Interviewer: The target is acylphosphatase from the Parcubacteria group: MRKKCHFYGQVQGIGFRYVANTVAEEYGLYGWVKNNKDGSVTLVIEGLNDSVQFMIDYLKKFFHENIDKVEEKDEPEERLCSFEIKYETK

The starting minibinder is: NSLISFAELDPDMTEEIALKIFDRWVKVGRELKAMDQAKRDIRKMIDAFEKNGDLEAAEELKEKLKKLN

The two are predicted to dock like this:
């Protein structure tokens, strides 16, 4: 399973990317997480169905107070081999 | 057990944010992960009963698993 998620709200500067990386490593998930210029966060996650779904639900509940909206989209798998934080380029 | 420095991993991380994340993990995160592990263990038990032909035990566990969602 591969999902692309957009998290909206006060989701930057709260350790979102750190927590996302920790869960991905623990559950053997691949993908990336990035802060967007509009203040939102994009997450792409790939792996076992139950683990991908758990990670998304975990982040929604963990950061509940900071998240206004989440958009989710299914994507074709790309056979990723790592999880990484993507940093903004200025 | 990863020992990656959070400042090296996420530049947004400060001591204050790390303490908030730890507090949130204690209050919420541990229970969510423990429940997920329990559900996975129950699924493994269901598979074992089905392979042994004990379909009544497997169905009973499937009903219990539904109540955890």
């Amino acid at each position: 399973m591969r999902k692309k998620c957009h998290f909206y709200g006060q989701v930057q500067g709260i350790g979102f990317r750190y927590v996302a990386n920790t869960v991905a490593e623990e559950y053997g998930l691949y993908g990336w997480v990035k802060n967007n210029k509009d203040g939102s966060v994009t997450l792409v996650i790939e792996g076992l169905n139950d683990s991908v779904q758990f990670m998304i639900d975990y982040l929604k509940k963990f950061f509940h107070e900071n998240i206004d909206k989440v958009e989710e989209k299914d994507e074709p798998e790309e056979r990723l081999c790592s999880f990484e934080i993507k940093y903004e380029t200025k | 057990n990863s020992l990656i420095s959070f400042a090296e991993l996420d530049p947004d991380m400060t001591e204050e944010i790390a303490l908030k994340i730890f507090d949130r993990w204690v209050k919420v995160g541990r229970e969510l992960k423990a429940m997920d592990q329990a559900k996975r263990d129950i699924r493994k038990m269901i598979d074992a009963f089905e392979k042994n032909g004990d379909l009544e035990a497997a169905e009973e566990l499937k009903e219990k698993l539904k109540k955890l969602n």

All structures and binding effects here are predictions from computer-built interfaces, not measurements.

The first trial is I17V in the binder. Tell me plainly whether it helps or harms binding.

Designer: Neither, really, in the prediction, so the starting design remains the incumbent, our best so far. I17, in the binder's first helix, rests against the target's I14. Valine is one carbon shorter but still branched and hydrophobic, and it keeps that contact.

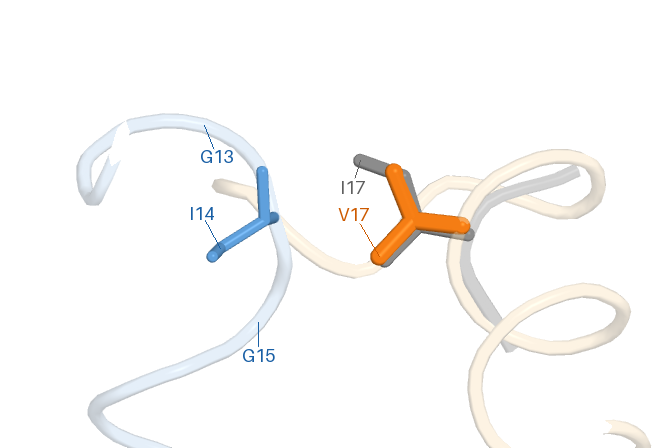
I17V beside the target's G13, I14 and G15, with the old side chain gray, the new one orange and target residues blue. Here and below, any dashes link polar atoms that lie close in one sampled model; the text follows the consensus of the predictions, so the two can differ.

Interviewer: Does the F6W/R24I variant bind more tightly than the incumbent?

Designer: No, it is predicted to bind less tightly and is dropped. In the incumbent, loop residue F6 lies against the target's Y18, and R24 in helix 1 hydrogen-bonds to the backbone of the target's K61 and F62. An isoleucine side chain cannot make those bonds, and tryptophan adds bulk, but the variant cannot be placed reliably, so the cause stays open.

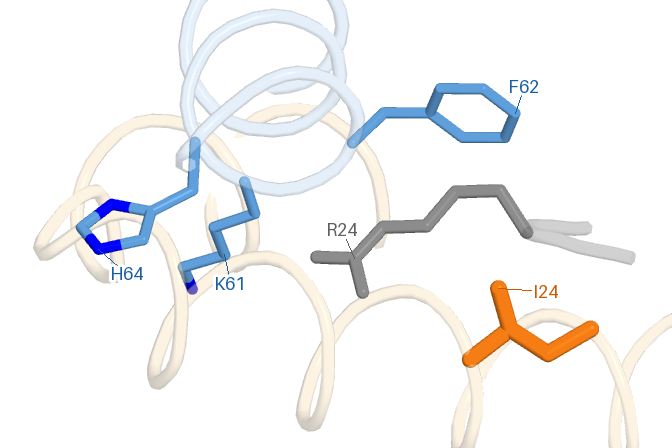
R24I laid onto the earlier design's pose, near the target's K61, F62 and H64.

Interviewer: Does D12F/D36M make it bind better?

Designer: No, predicted binding is far worse. The binder's loop residue D12 forms a salt bridge with the target's R17 and a hydrogen bond with its N35, while D36 in helix 2 hydrogen-bonds to the target's Y27. Hydrophobic replacements would presumably forfeit these polar links, though there is no trustworthy pose to confirm it. Both aspartates stay.

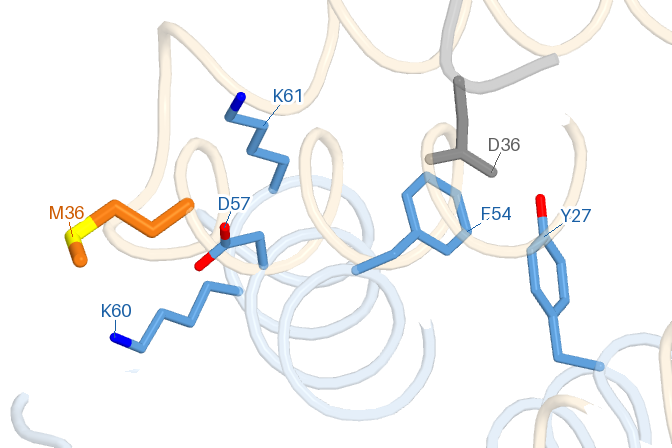
D36M laid onto the earlier design's pose, with the target's Y27, F54 and D57.

Interviewer: Does I21M/L32F help or hurt?

Designer: Neither, as modelled, so the incumbent holds. In helix 1, I21 contacts the target's G15, V19 and F62, whereas methionine only grazes the last two. Phenylalanine at 32 keeps leucine's contacts with the target's Y58 and K61 and adds F54. The binder also moves, bringing its V28 onto the target but breaking R24's hydrogen bonds. Gains and losses may cancel.

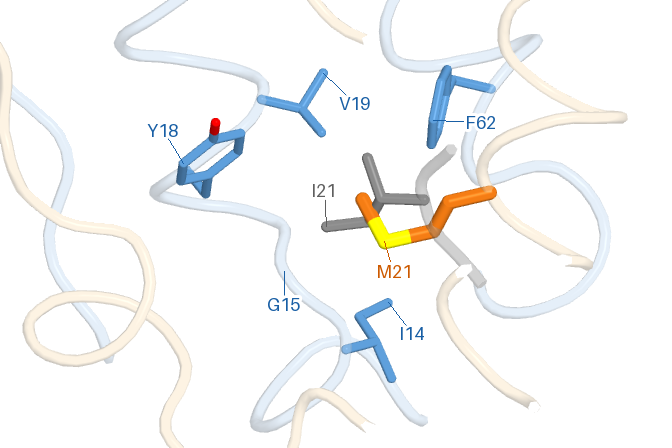
I21M among the target's G15, Y18, V19 and F62.

Interviewer: Tell me whether R24G helps or harms.

Designer: It helps predicted binding greatly and becomes the incumbent. Glycine gives up arginine's hydrogen bonds to the target's backbone and only brushes its F62. The binder resettles, losing some loop contacts, while its W25 gains the target's Y18 and T22 and a hydrogen bond to Y58. I infer that removing the long side chain lets helix 1 sit better, which outweighs the lost bonds.

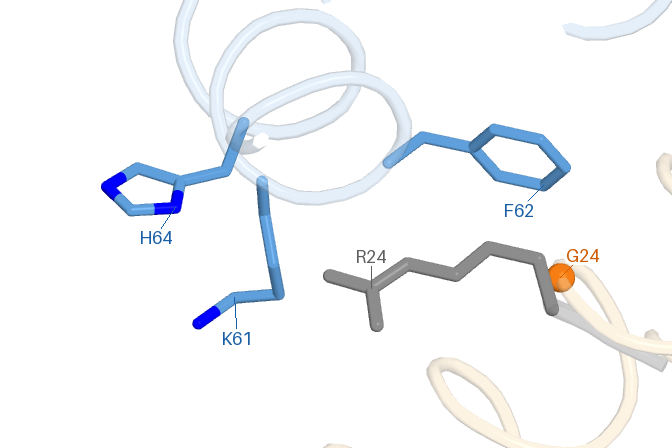
R24G next to the target's K61, F62 and H64.

Interviewer: Does I17F/I21A bind more tightly than this new incumbent?

Designer: No, far less tightly by the prediction, so both isoleucines stay. I17 covers the target's I14, and I21 its G15 and V19. Phenylalanine might crowd the first site and alanine leave a hollow at the second, but with no dependable placement of the variant, those are guesses.

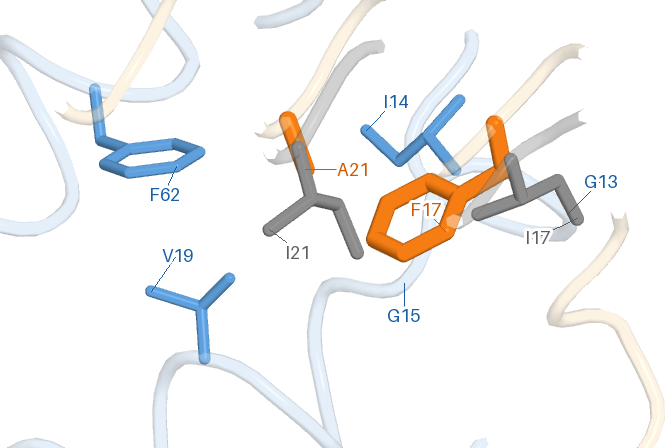
I17F/I21A with the target's I14, G15, V19 and F62.

Interviewer: Does F6L/V28M improve binding?

Designer: No, computed binding stays about the same, and neither mutation is kept. The binder's F6 now only skims the target's N21, and leucine meets its E84 instead. In helix 1, methionine at 28 reaches the same target residues as valine, Y58, K61 and F62, so its extra length finds no new partner.

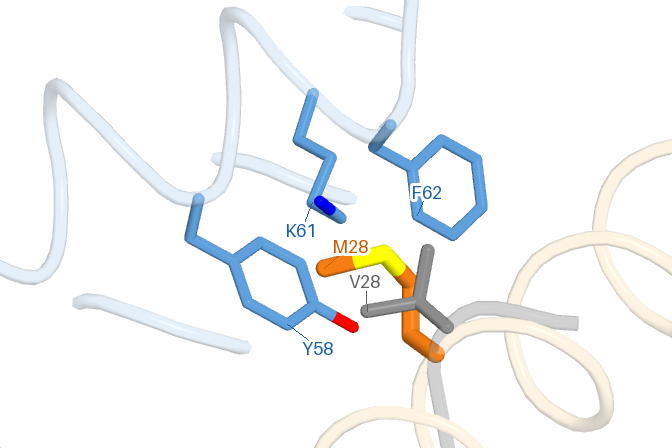
V28M against the target's Y58, K61 and F62.

Interviewer: Does N1T/L32V help or hurt?

Designer: It hurts predicted binding and is set aside. Neither asparagine nor threonine at the binder's first position holds on to the target. At 32, leucine leans on the target's Y58, while valine meets F54 instead. Valine is shorter and less suited to a helix, which could matter, but this trial doesn't separate the two mutations.

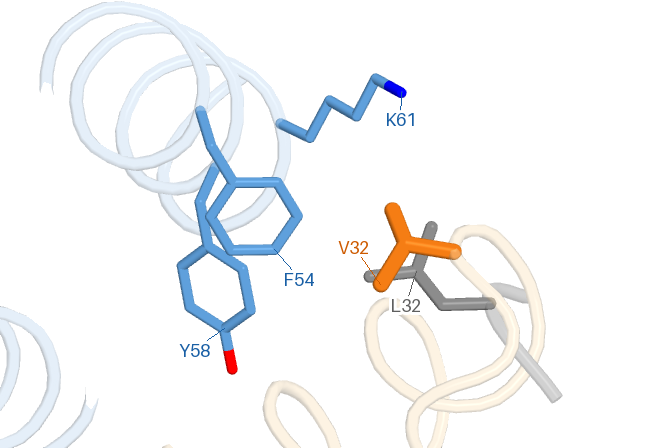
L32V near the target's F54, Y58 and K61.

Interviewer: Plainly, does S5P/W25F help or harm?

Designer: It helps, according to the prediction, and both mutations join the incumbent. Phenylalanine at 25 in helix 1 keeps the target's F62 but lacks tryptophan's contacts with Y18 and T22 and its hydrogen bond to Y58. Meanwhile the binder's E31 and L32 gain contact with the target's K61 and F54, respectively. Loop position 5 stays off the interface. A smaller ring may seat the helix better, or proline may stiffen the loop; neither earns sole credit.

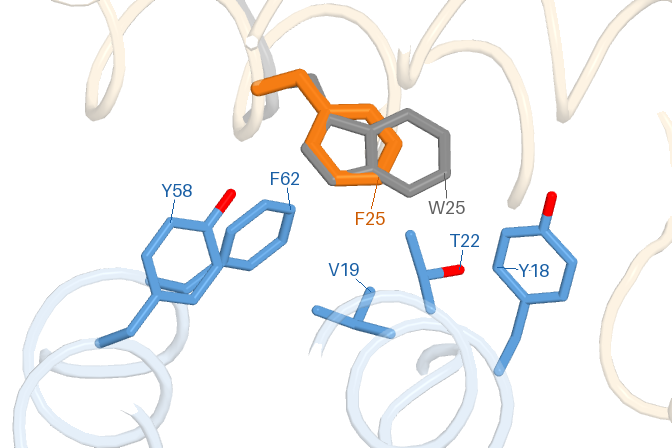
W25F among the target's Y18, V19, T22, Y58 and F62.

Interviewer: Does the D10M variant bind more tightly than that?

Designer: No, it is expected to bind less tightly, so D10 stays. This loop aspartate forms a salt bridge with the target's R17. Uncharged methionine lies against the target's Y18 instead, and the binder's D12 and I21 lose touch with the target's G13 and F63, respectively. The new hydrophobic contact apparently cannot repay the lost charge pairing.

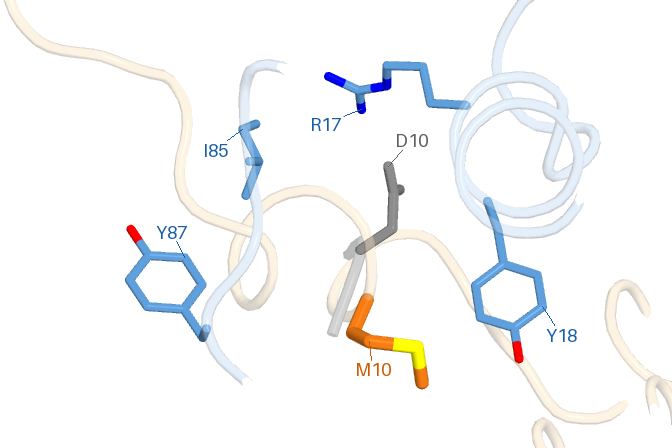
D10M beside the target's R17, Y18, I85 and Y87.

Interviewer: Does D41H make it bind better?

Designer: No, modelled binding is about level, and the incumbent stands. D41 in helix 2 touches the target's T22 and sits near its E26, another negative charge. Histidine contacts both, and the binder's R40 gains a salt bridge to that glutamate. Removing a like charge looks favorable, so the contacts don't explain the flat result.

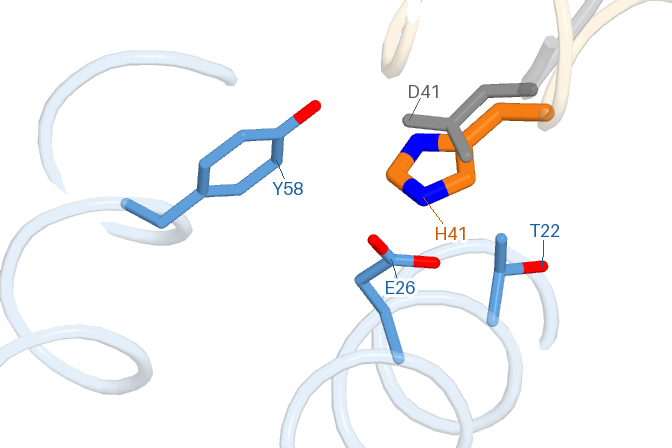
D41H with the target's T22, E26 and Y58.

Interviewer: Does L9M/G24Y help or hurt?

Designer: It hurts badly in the prediction and is discarded. The binder's loop residue L9 rests on the target's Y18, whereas methionine merely grazes Y87. Tyrosine at 24 reaches the target's F62 and F63, but the binder's E31 loses its packing with the target's K61. Bulk at 24 may again obstruct the helix, although the loop mutation could also be responsible.

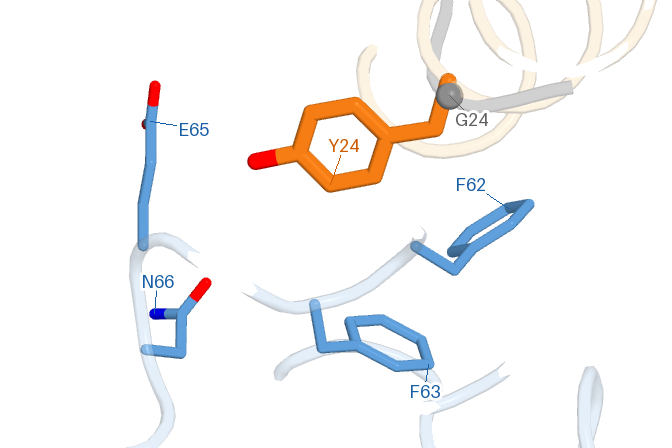
G24Y beside the target's F62, F63, E65 and N66.

Interviewer: Tell me whether Q37E/D41Q helps or harms.

Designer: Neither, really, as computed, so it isn't carried forward. In helix 2, Q37 hydrogen-bonds to the target's E26, while glutamate, sharing that residue's charge, makes only glancing contact. Glutamine at 41 keeps the target's T22 and hydrogen-bonds to its Y58, and the binder's R40 pairs with the target's E26. This looks like an even exchange of polar contacts.

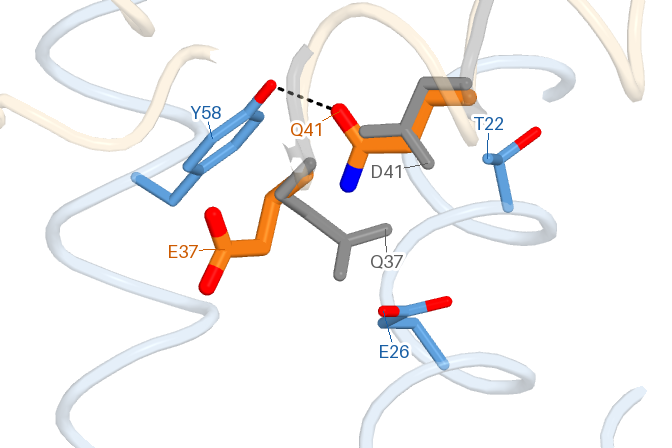
Q37E/D41Q near the target's T22, E26 and Y58.

Interviewer: Does I21V/E31D bind more tightly than the incumbent?

Designer: No, predicted binding is far weaker, and the incumbent stays. Both mutations shorten helix 1 side chains. I21 spans the target's V19, F62 and F63; valine meets Y18 and V19 but neither phenylalanine. Aspartate at 31 loses glutamate's salt bridge to the target's K61. The binder also repositions, shedding helix 2 contacts. Reach probably matters at one or both positions.

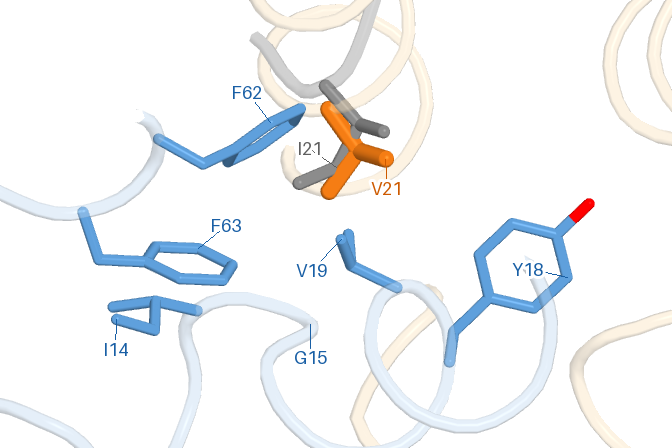
I21V among the target's Y18, V19, F62 and F63.

Interviewer: Does K20Q improve binding?

Designer: No, expected binding is about the same, so K20 remains. Neither lysine nor glutamine at this helix 1 position engages the target consistently. The binder's E31 loses its packing against the target's K61, at little apparent cost.

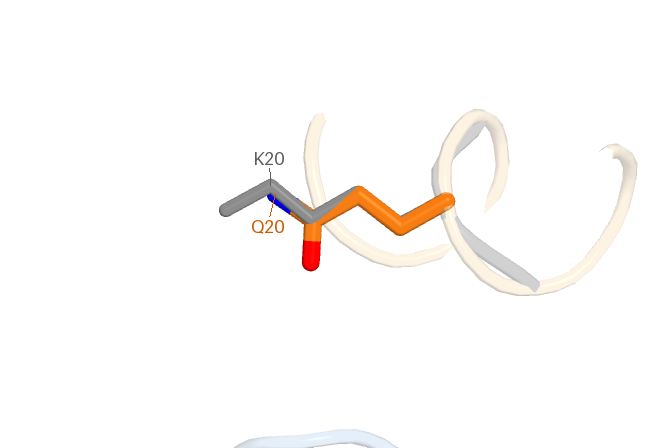
K20Q, with no target residue close enough to be drawn.

Interviewer: Does E8P/D41H help or hurt?

Designer: It helps predicted binding, and both mutations enter the incumbent. The binder's loop residue E8 brushes the target's Y87, while proline makes no lasting contact. Histidine at 41 keeps the target's T22 and removes the negative charge near its E26. The binder's D12 gains a hydrogen bond to the target's G15 backbone, and Q37 gains one to the target's Y27. Since D41H alone is neutral, E8P seems to make the difference, at least alongside histidine, perhaps by restraining the loop.

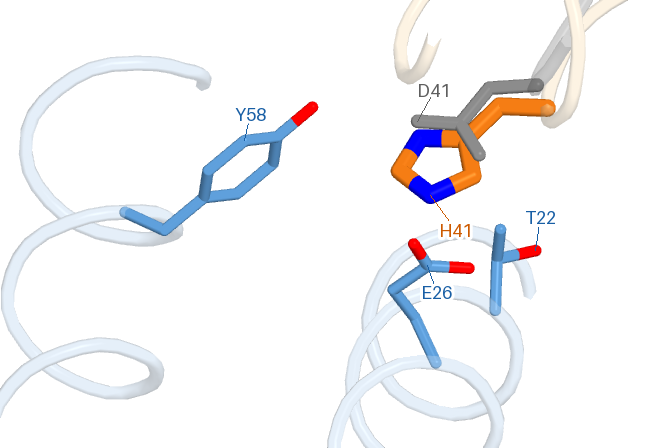
D41H beside the target's T22, E26 and Y58.

Interviewer: Tell me plainly whether L32E/D36S helps or harms.

Designer: It harms modelled binding severely and is dropped. The binder's L32 nestles against the target's F54 and Y58, and glutamate holds neither. Position 36 has no consistent partner before or after. The binder moves, and its D12 and F25 lose the target's G15 and T22, respectively. A charge probably suits that aromatic patch poorly, though serine could also weaken helix 2.

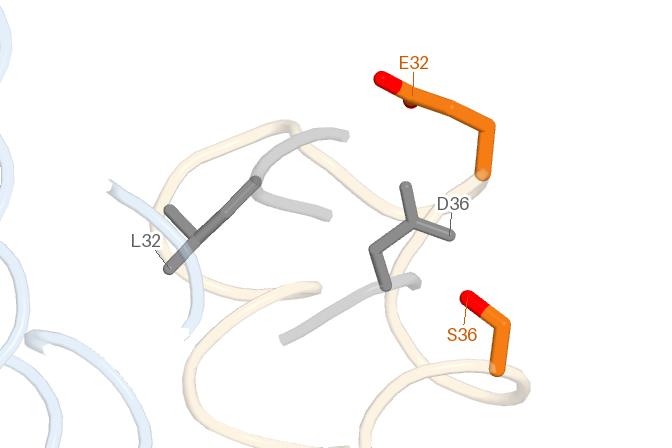
L32E/D36S with the old binder laid onto the new pose and no target residue close enough to be drawn.

Interviewer: Does I17V, made on the present incumbent, bind more tightly?

Designer: No, about as tightly in the prediction, so I17 stays. Valine again preserves the contact with the target's I14. A new salt bridge between the binder's K44 and the target's E26 brings no evident benefit.

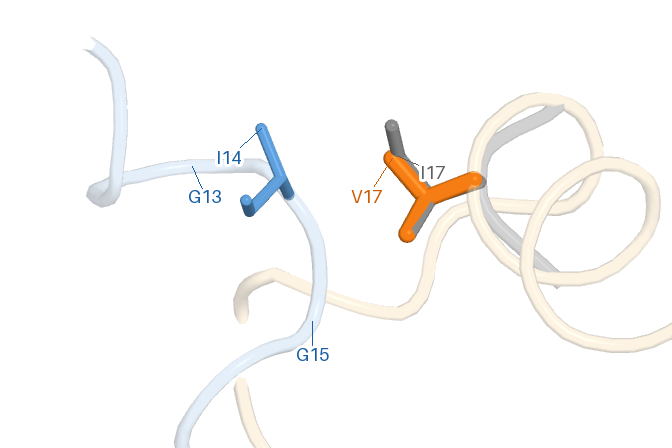
I17V next to the target's G13, I14 and G15.

Interviewer: Which design is best overall?

Designer: The one carrying S5P/E8P/R24G/W25F/D41H, which has a confidently modelled interface and is predicted to bind far better than the start: NSLIPFAPLDPDMTEEIALKIFDGFVKVGRELKAMDQAKRHIRKMIDAFEKNGDLEAAEELKEKLKKLN

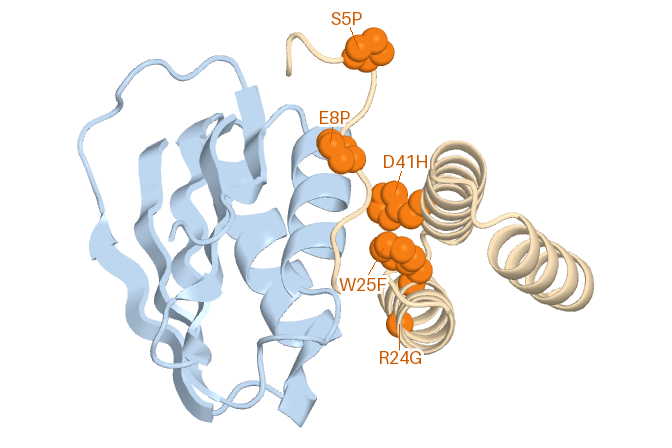
The whole final complex, with the target pale blue, the binder pale orange and the side chains that differ from the start as orange spheres.

Interviewer: What does this target want from a binder?

Designer: The predictions favor a hydrophobic face on helix 1, with I21, F25, V28 and L32 covering the target's V19, F54, Y58, F62 and F63. Glycine at 24 gives the clearest single gain, and either isoleucine or valine at 17 serves against the target's I14.

In the binder's loop, they favor acidic D10 and D12 facing the target's R17, hydrophobic L9 and M13 on its Y18, and possibly prolines at 5 and 8 to hold the shape. Helix 2 supplies a more tolerant polar edge, where Q37, R40 and H41 meet the target's T22, E26 and Y27, while the binder's M45 helps cover the target's Y18.

They argue against replacing the charge at binder position 10 with a hydrophobic side chain and against bulk at 24. Less certainly, because those mutations come in pairs, they also disfavor a hydrophobic residue at 12, shorter side chains at 21 or 32, and a negative charge at 32.